Biochemist: The target is glycine cleavage system protein H from Crossiella, or possibly one domain of it: MFVGHQTLRFTRDHTWVRLQGDTLRVGLTEVLTGGLTGLVEVGLPPLGGALHLLAPCGFLATRTWFGDLFTPAAGLVSERNELLFEDPGLVVRDPYESGWLFELRHTGDPLAGTLDGADYLELVSQVL

The starting binder is a nanobody, numbered sequentially rather than by an antibody scheme: EVQLVESGGGLVQAGGSLRLSCVASGIILKNRRIAWYRQPPGNERDWVATIYGGDTVDADSVKGRFTVSRDNAKNTLYLQMNSLEPEDTATYYCWDGFPFIWGQGTLVTVSS

Modelled complex:
């Protein structure tokens, strides 16, 4: 549950970010993953790839739906969670720890426009 | 309940123009990242353009020919398509990202 993750920042797209030095780890909150029934594939951006805001960088595929992933911050991909290639269900079972998606070396303010836990909780409690 | 309803598709000759609409209910588009996608016959869905706030980004394949815009008073997203070519033939969708809500789509057929 995201409430217990006080060091995380959140986005309106239901991603979380964790800043560690000059790298940013990215994952999905349970608000999004709780709606992912039958997740079968996660597409992640390539290592070294440049990520741009508003352009898709990966995807989520369920048995019935396909949707793009968008990065919460611009930067270069420094790591990917390759466990998701054989076990995409980690995204749903453990979204804040083993279910992380990728890390990037950010090029701007990686937290610009992000919400703290209290503001994200307020957002989720309103009509989405 | 959230709904996205696309309209404005049809048959058009190459070089022509169409304007597609995506009317949303159950969500407010003003502060959401919303995108247009297209699915050519027998192919996977391709990203076309994204709008968030006053910012837009377009796929290279449509750059300079398509323009995405939003009318906040009507809660409606638009895709203005100019200089259409047969390869633009597809069903066009709008998408809000969460909870993976897709509209029914609107078919655009561009004849040579």

Where does it sit?

Structural biologist: The structures and effects I describe are all computed, not measured. The binder's CDR2 gathers around target Leu54, in a loop, and its CDR1 residue Arg33 forms a salt bridge with target Asp13. From the framework, Trp47 rests on target Ala55 and Pro56, and Tyr37 hydrogen-bonds to target Asp68. CDR3 covers the target's strand residues His14, Trp65 and Gly67 and its helical Val31 and Leu32.

Biochemist: Is binding lost when the binder carries Arg33Thr and Thr50Ile?

Structural biologist: Yes, predicted binding declines sharply, and no reliable pose emerges. Threonine cannot form Arg33's salt bridge, and isoleucine lacks the hydroxyl that lets Thr50, in CDR2, hydrogen-bond to the backbone of target Leu54. Either could be responsible.

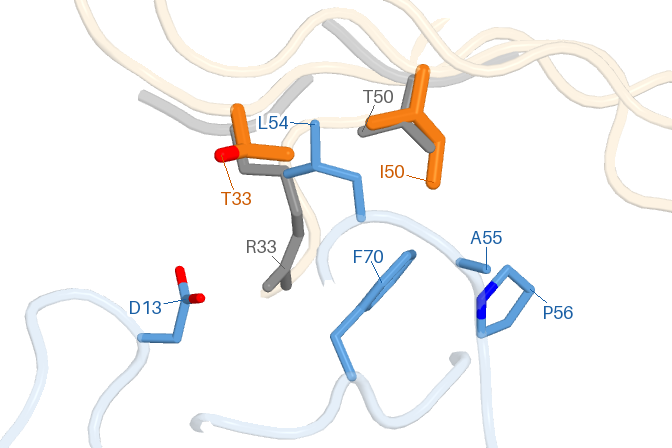
Arg33Thr and Thr50Ile overlaid on the earlier pose near target Asp13, Leu54 and Phe70, with old side chains gray, new ones orange and target residues blue. In every panel, a dashed line is a polar contact in that particular model; some don't hold up in repeat predictions, and the text doesn't count them.

Biochemist: Does Tyr52Leu improve affinity?

Structural biologist: Yes, predicted affinity improves, and this becomes the working design. Both side chains lie against target Leu54 from CDR2, but the smaller leucine may fit better. In CDR3, Phe100 gains a backbone hydrogen bond to target Trp65, while Phe98 leaves target Leu32.

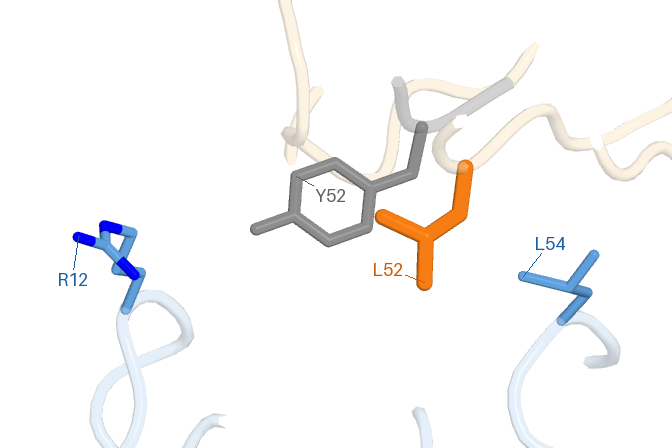
Tyr52Leu with target Arg12 and Leu54.

Biochemist: What is the net effect of Asp55Ile?

Structural biologist: A large predicted loss. Asp55, in CDR2, only grazes target Leu54, whereas isoleucine packs against it. That added hydrophobic contact doesn't explain the result.

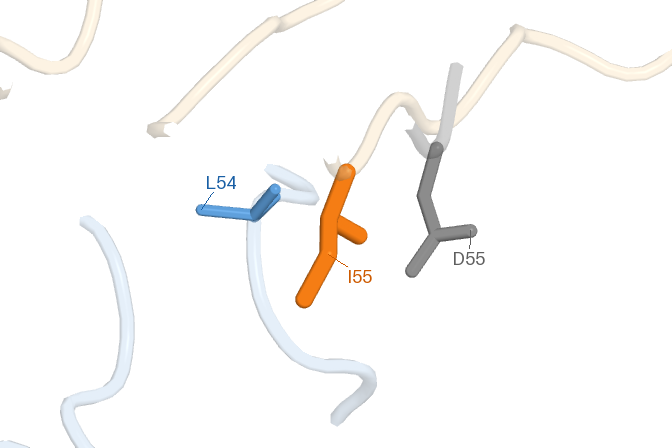
Asp55Ile with target Leu54.

Biochemist: Is binding lost with Thr50Arg and Phe100Ser?

Structural biologist: Yes, modelled binding falls steeply, with no trustworthy pose. Arginine may be too bulky where Thr50 meets the target backbone, and serine gives up the ring that covers target Leu32, Gly35, Leu36 and Trp65. I can't separate the two effects.

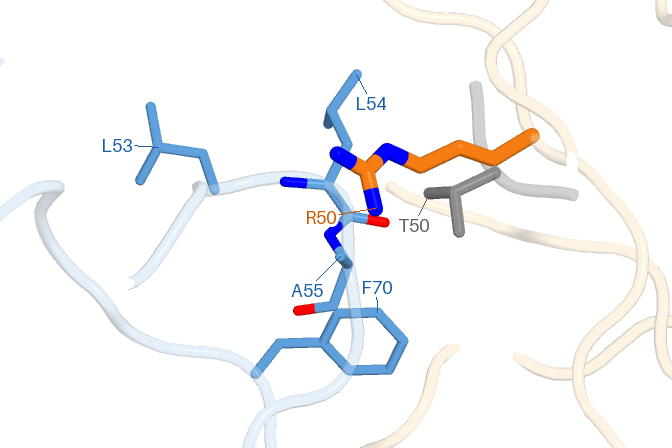
Thr50Arg overlaid on the earlier pose near target Leu53, Leu54, Ala55 and Phe70.

Biochemist: Does Leu52Ile raise affinity?

Structural biologist: No, predicted affinity drops heavily, and the binder can't be placed with confidence. The two residues are isomers, so shape probably matters beside target Leu54. Isoleucine branches closer to the backbone, which may strain CDR2.

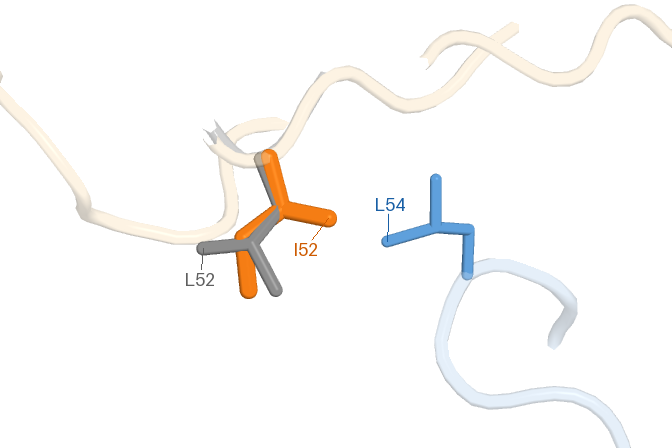
Leu52Ile overlaid on the earlier pose beside target Leu54.

Biochemist: What does Val57Asn do to binding overall?

Structural biologist: It gives a predicted gain and is carried forward. This CDR2 position keeps its contact with target Leu54 and now reaches target His52, a plausible neighbor for a polar amide. The binder's Arg33 adds hydrogen bonds to the backbone of target Leu53 and Thr71, although Phe100 loses its bond to target Trp65.

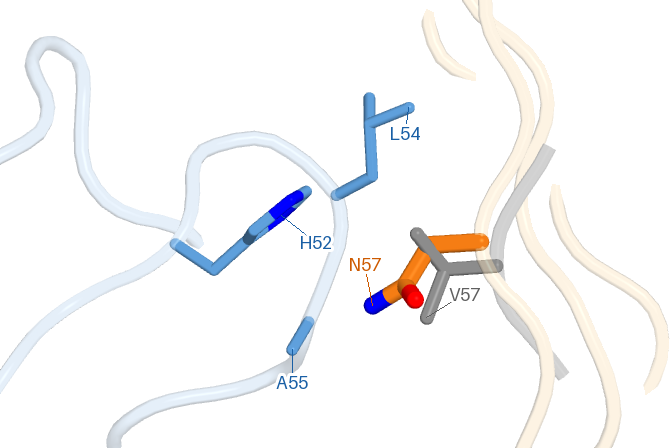
Val57Asn with target His52, Leu54 and Ala55.

Biochemist: Do Arg33Val and Asn57Phe cost binding?

Structural biologist: Yes, a great deal in the prediction. Val33 still touches target Asp13 and Phe70 and bonds to Asp13 through its backbone, but arginine's salt bridge and its bonds to the target backbone are gone. Phe57 adds contact with target Ala55, yet the pair still does poorly.

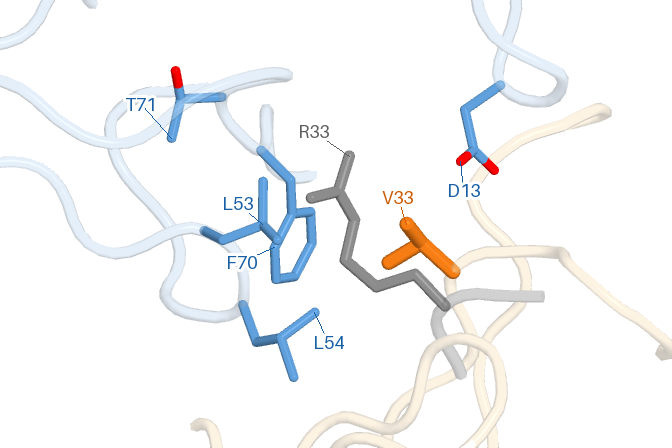
Arg33Val with target Asp13, Leu53, Leu54, Phe70 and Thr71.

Biochemist: Is affinity higher with Arg33His and Phe100Asp?

Structural biologist: No, computed affinity is far lower. His33 makes a hydrogen bond to target Asp13 in place of the salt bridge, and no longer bonds to target Leu53 or Thr71. Asp100 abandons phenylalanine's contacts with target Leu32, Leu36 and Leu60. A carboxylate probably suits that greasy patch badly, though either mutation could contribute.

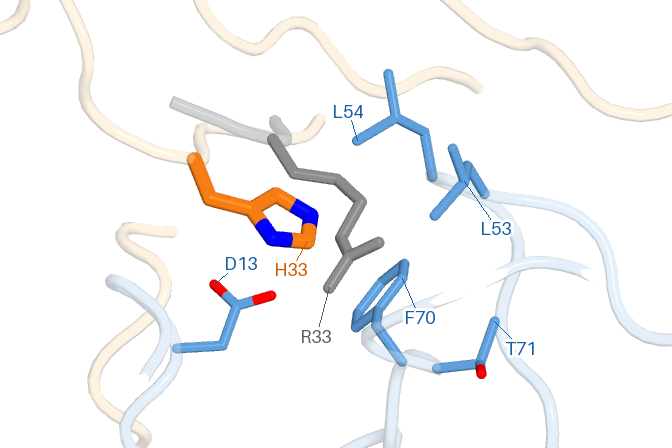
Arg33His with target Asp13, Leu53, Leu54, Phe70 and Thr71.

Biochemist: What is the net effect of Gly53Asp and Phe100Arg?

Structural biologist: A predicted gain, and both join the working design. Position 53, in CDR2, has no lasting target contact before or after, and Arg100 merely brushes target Trp65. However, the binder's Pro99 now settles on target Gly35 and Leu36, and its Arg32 bonds to the backbone of target Arg12. The benefit may be indirect, and neither mutation can take sole credit.

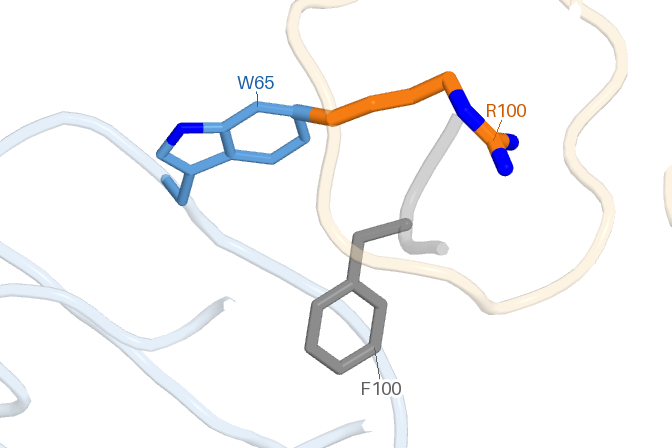
Phe100Arg beside target Trp65, with the earlier binder overlaid on the new pose.

Biochemist: Is binding lost with Arg33Met and Arg100Leu?

Structural biologist: No, it's predicted to be roughly preserved, so the working design stands. Met33 trades arginine's polar bonds for packing on target Leu54, while still touching target Asp13 and Phe70. Leu100 lies against target Leu32, Gly35 and Trp65, and the binder's Asp53 forms a salt bridge with target Arg12. Gains and losses seem to cancel.

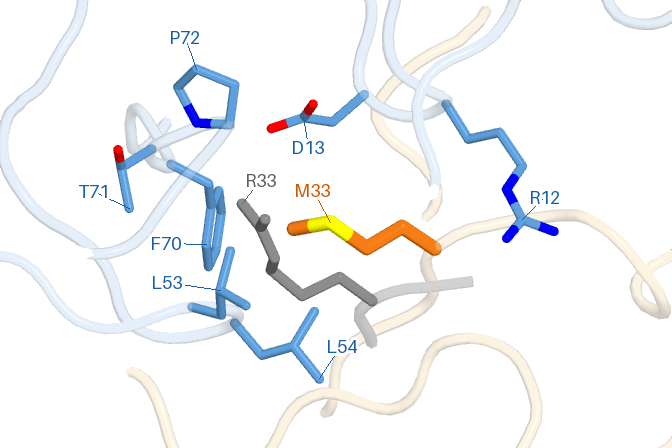
Arg33Met with target Arg12, Asp13, Leu54 and Phe70.

Biochemist: Does Pro99Val improve affinity?

Structural biologist: No, predicted affinity drops and the pose shifts. Pro99, in CDR3, sits against target Leu32, Gly35, Leu36 and Trp65, whereas valine only skims target Val127 and Leu128. Proline's ring restricts the backbone and may hold the loop on that hydrophobic patch.

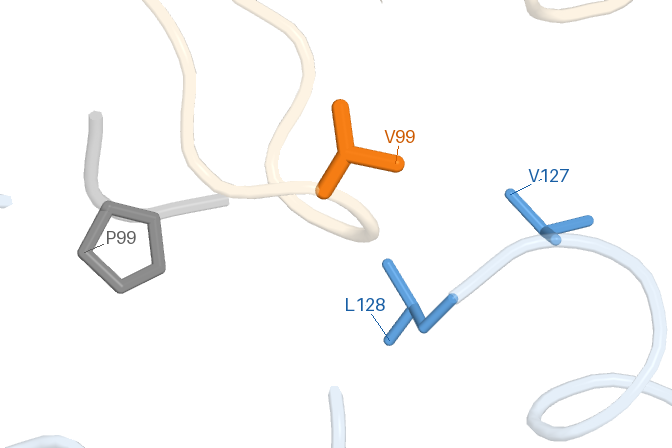
Pro99Val near target Val127 and Leu128, with the earlier binder overlaid on the new pose.

Biochemist: Where do Arg33Ile and Thr50Ser leave binding overall?

Structural biologist: At a predicted loss. Ser50 keeps threonine's hydrogen bond and packing with target Leu54. Ile33 touches target Asp13 and Leu54 but loses target Phe70 and arginine's polar bonds. That points to position 33, although threonine's missing methyl could matter too.

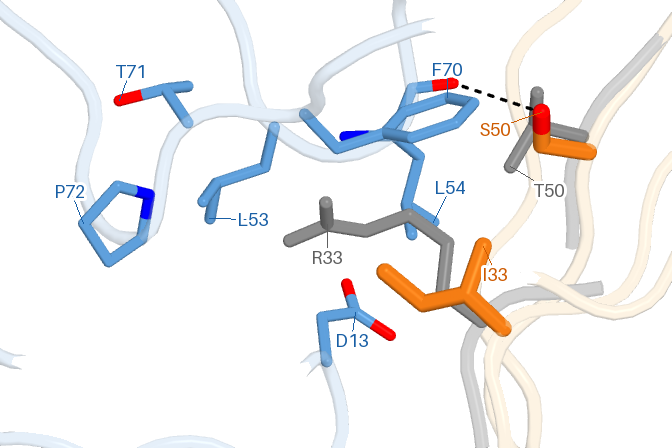
Arg33Ile and Thr50Ser with target Asp13, Leu54 and Phe70.

Biochemist: Is binding lost with Arg33Met alone?

Structural biologist: No, modelled binding holds about level, and the working design is unchanged. Methionine again packs on target Asp13, Leu54 and Phe70. The pose shifts, with the binder's Leu52 and Asp53 engaging target Arg12. So the salt bridge to Asp13 appears replaceable, and the earlier Arg100Leu seems to add little.

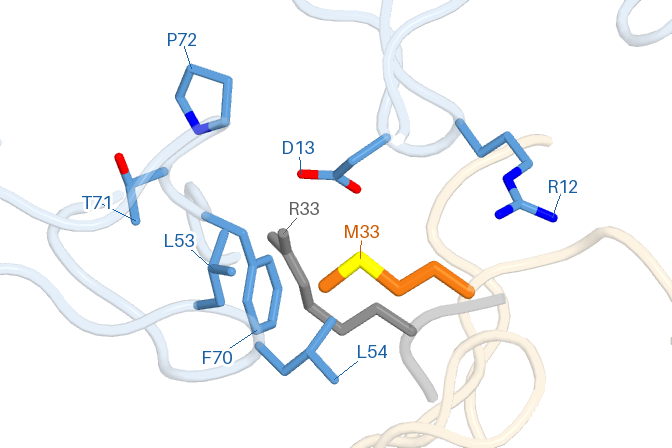
Arg33Met with target Arg12, Asp13, Leu54 and Phe70.

Biochemist: Does Pro99Tyr strengthen binding?

Structural biologist: No, it's predicted to weaken. The binder repositions, and tyrosine meets target Val127 instead of the patch around target Leu36. A bigger ring is apparently no substitute for proline's constraint.

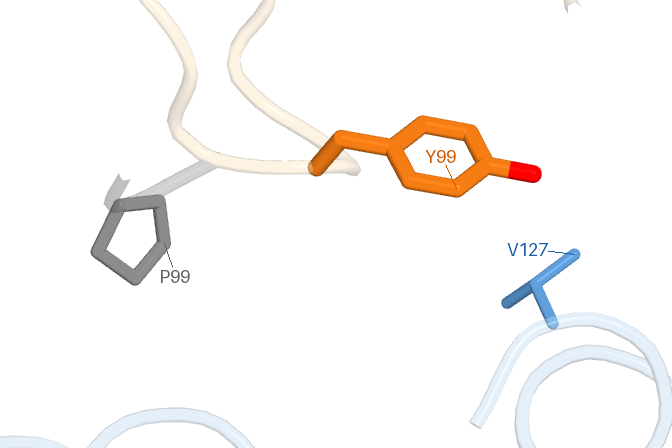
Pro99Tyr near target Val127, with the earlier binder overlaid on the new pose.

Biochemist: And the net effect of Pro99Glu?

Structural biologist: A computed loss. Glutamate also leaves the patch and hardly reaches target Val127, and the binder's new Phe98 contacts don't compensate. Branched, aromatic and acidic replacements all fall short, which suggests that losing proline is the problem.

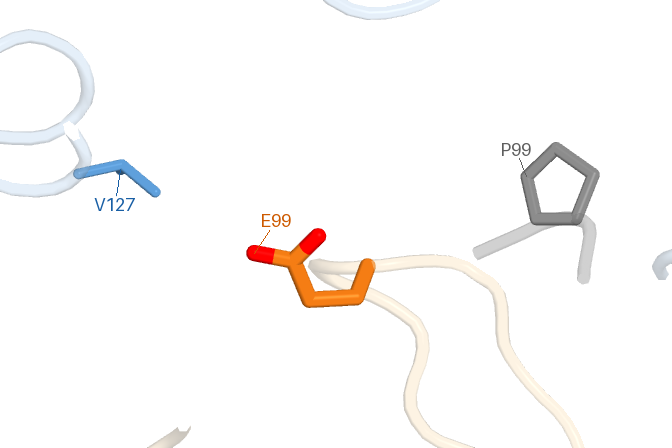
Pro99Glu near target Val127, with the earlier binder overlaid on the new pose.

Biochemist: Is binding lost with Asp55Ser and Phe98Arg?

Structural biologist: Yes, predicted binding declines. Ser55 stays at the edge of target Leu54, as aspartate does. Arg98 gives up phenylalanine's packing on target His14, Val31 and Leu128. A charge probably fits that largely nonpolar surface poorly, but the mutations aren't separated.

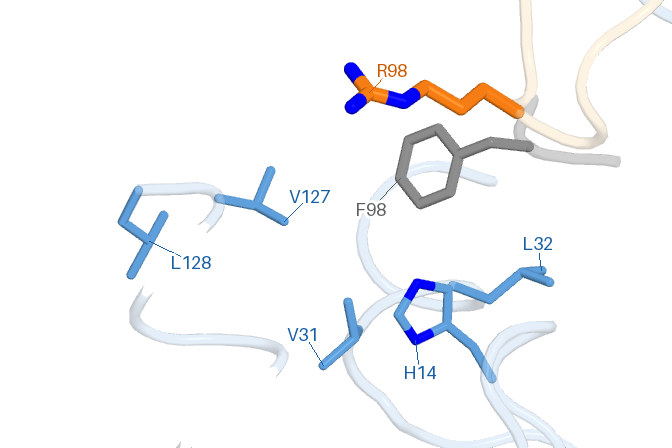
Phe98Arg with target His14, Val31, Leu32, Val127 and Leu128.

Biochemist: Do Arg33Met and Phe98Leu improve affinity?

Structural biologist: Yes, predicted affinity improves, and both enter the working design. Met33 packs as before. Leu98 keeps target His14 and Val31 and exchanges target Leu128 for Leu32. In CDR1, Asn31 and Arg32 gain hydrogen bonds to target Arg12 and Leu123, respectively. Since Arg33Met alone is neutral, the compact leucine probably supplies the gain, at least alongside methionine.

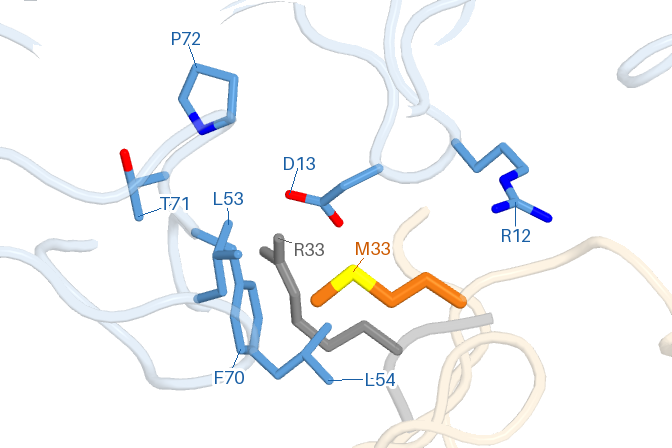
Arg33Met with target Arg12, Asp13, Leu54 and Phe70.

Biochemist: What is the net effect of Ile27Lys and Asp53Gln?

Structural biologist: A predicted loss. Lys27, in CDR1, rests on target Gln126, which isoleucine scarcely touches. Gln53 still contacts target Arg12 but lacks the charge for a salt bridge, and the binder's Leu98 slips off target Val31 and Leu32. The lost charge pair is a plausible cause, but it isn't isolated.

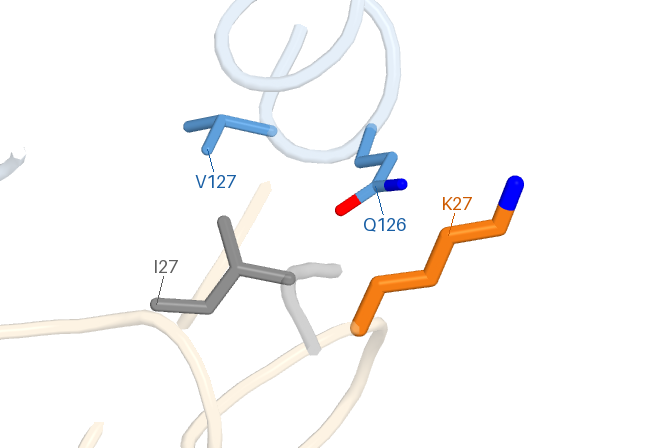
Ile27Lys with target Gln126 and Val127.

Biochemist: Which candidate is best overall?

Structural biologist: The one carrying Arg33Met, Tyr52Leu, Gly53Asp, Val57Asn, Phe98Leu and Phe100Arg. It is predicted to bind far better than the starting nanobody, with a confidently modelled interface: EVQLVESGGGLVQAGGSLRLSCVASGIILKNRMIAWYRQPPGNERDWVATILDGDTNDADSVKGRFTVSRDNAKNTLYLQMNSLEPEDTATYYCWDGLPRIWGQGTLVTVSS

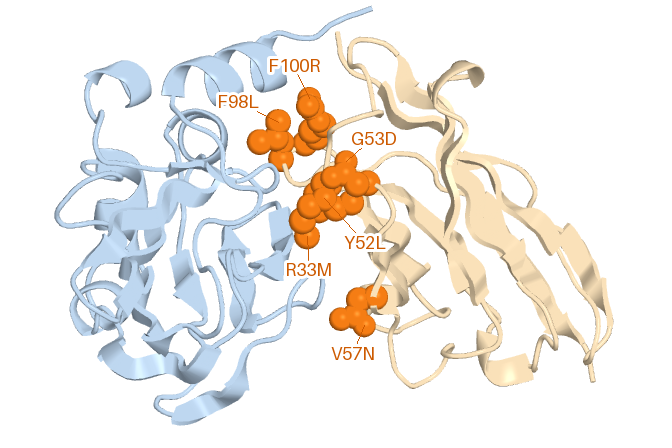
The final complex, with the target pale blue, the binder pale orange and the mutated side chains as orange spheres.

Biochemist: So what does this target want from a binder?

Structural biologist: The predictions favor well-fitted packing in two places, with polar bonds around them. Around target Leu54, they favor leucine at binder position 52, Thr50 and Asn57 bonding to the target backbone, and a long, flexible methionine or arginine at 33 reaching target Asp13 and Phe70. On the patch around target Leu32, they favor leucine at 98 and proline at 99, with Trp95 alongside and position 100 accepting arginine or leucine.

At the edges, the binder's Asp53 pairs with target Arg12, and its Ile28 covers the target's C-terminus. Framework Tyr37 and Trp47 keep their contacts, though no candidate varies them.

The predictions argue against isoleucine at 52 or 55 and against replacing Pro99. Shorter or branched residues at 33, bulkier ones at 50, arginine at 98, and serine or aspartate at 100 also look unfavorable, but those appear only in paired mutations, so the evidence is weaker.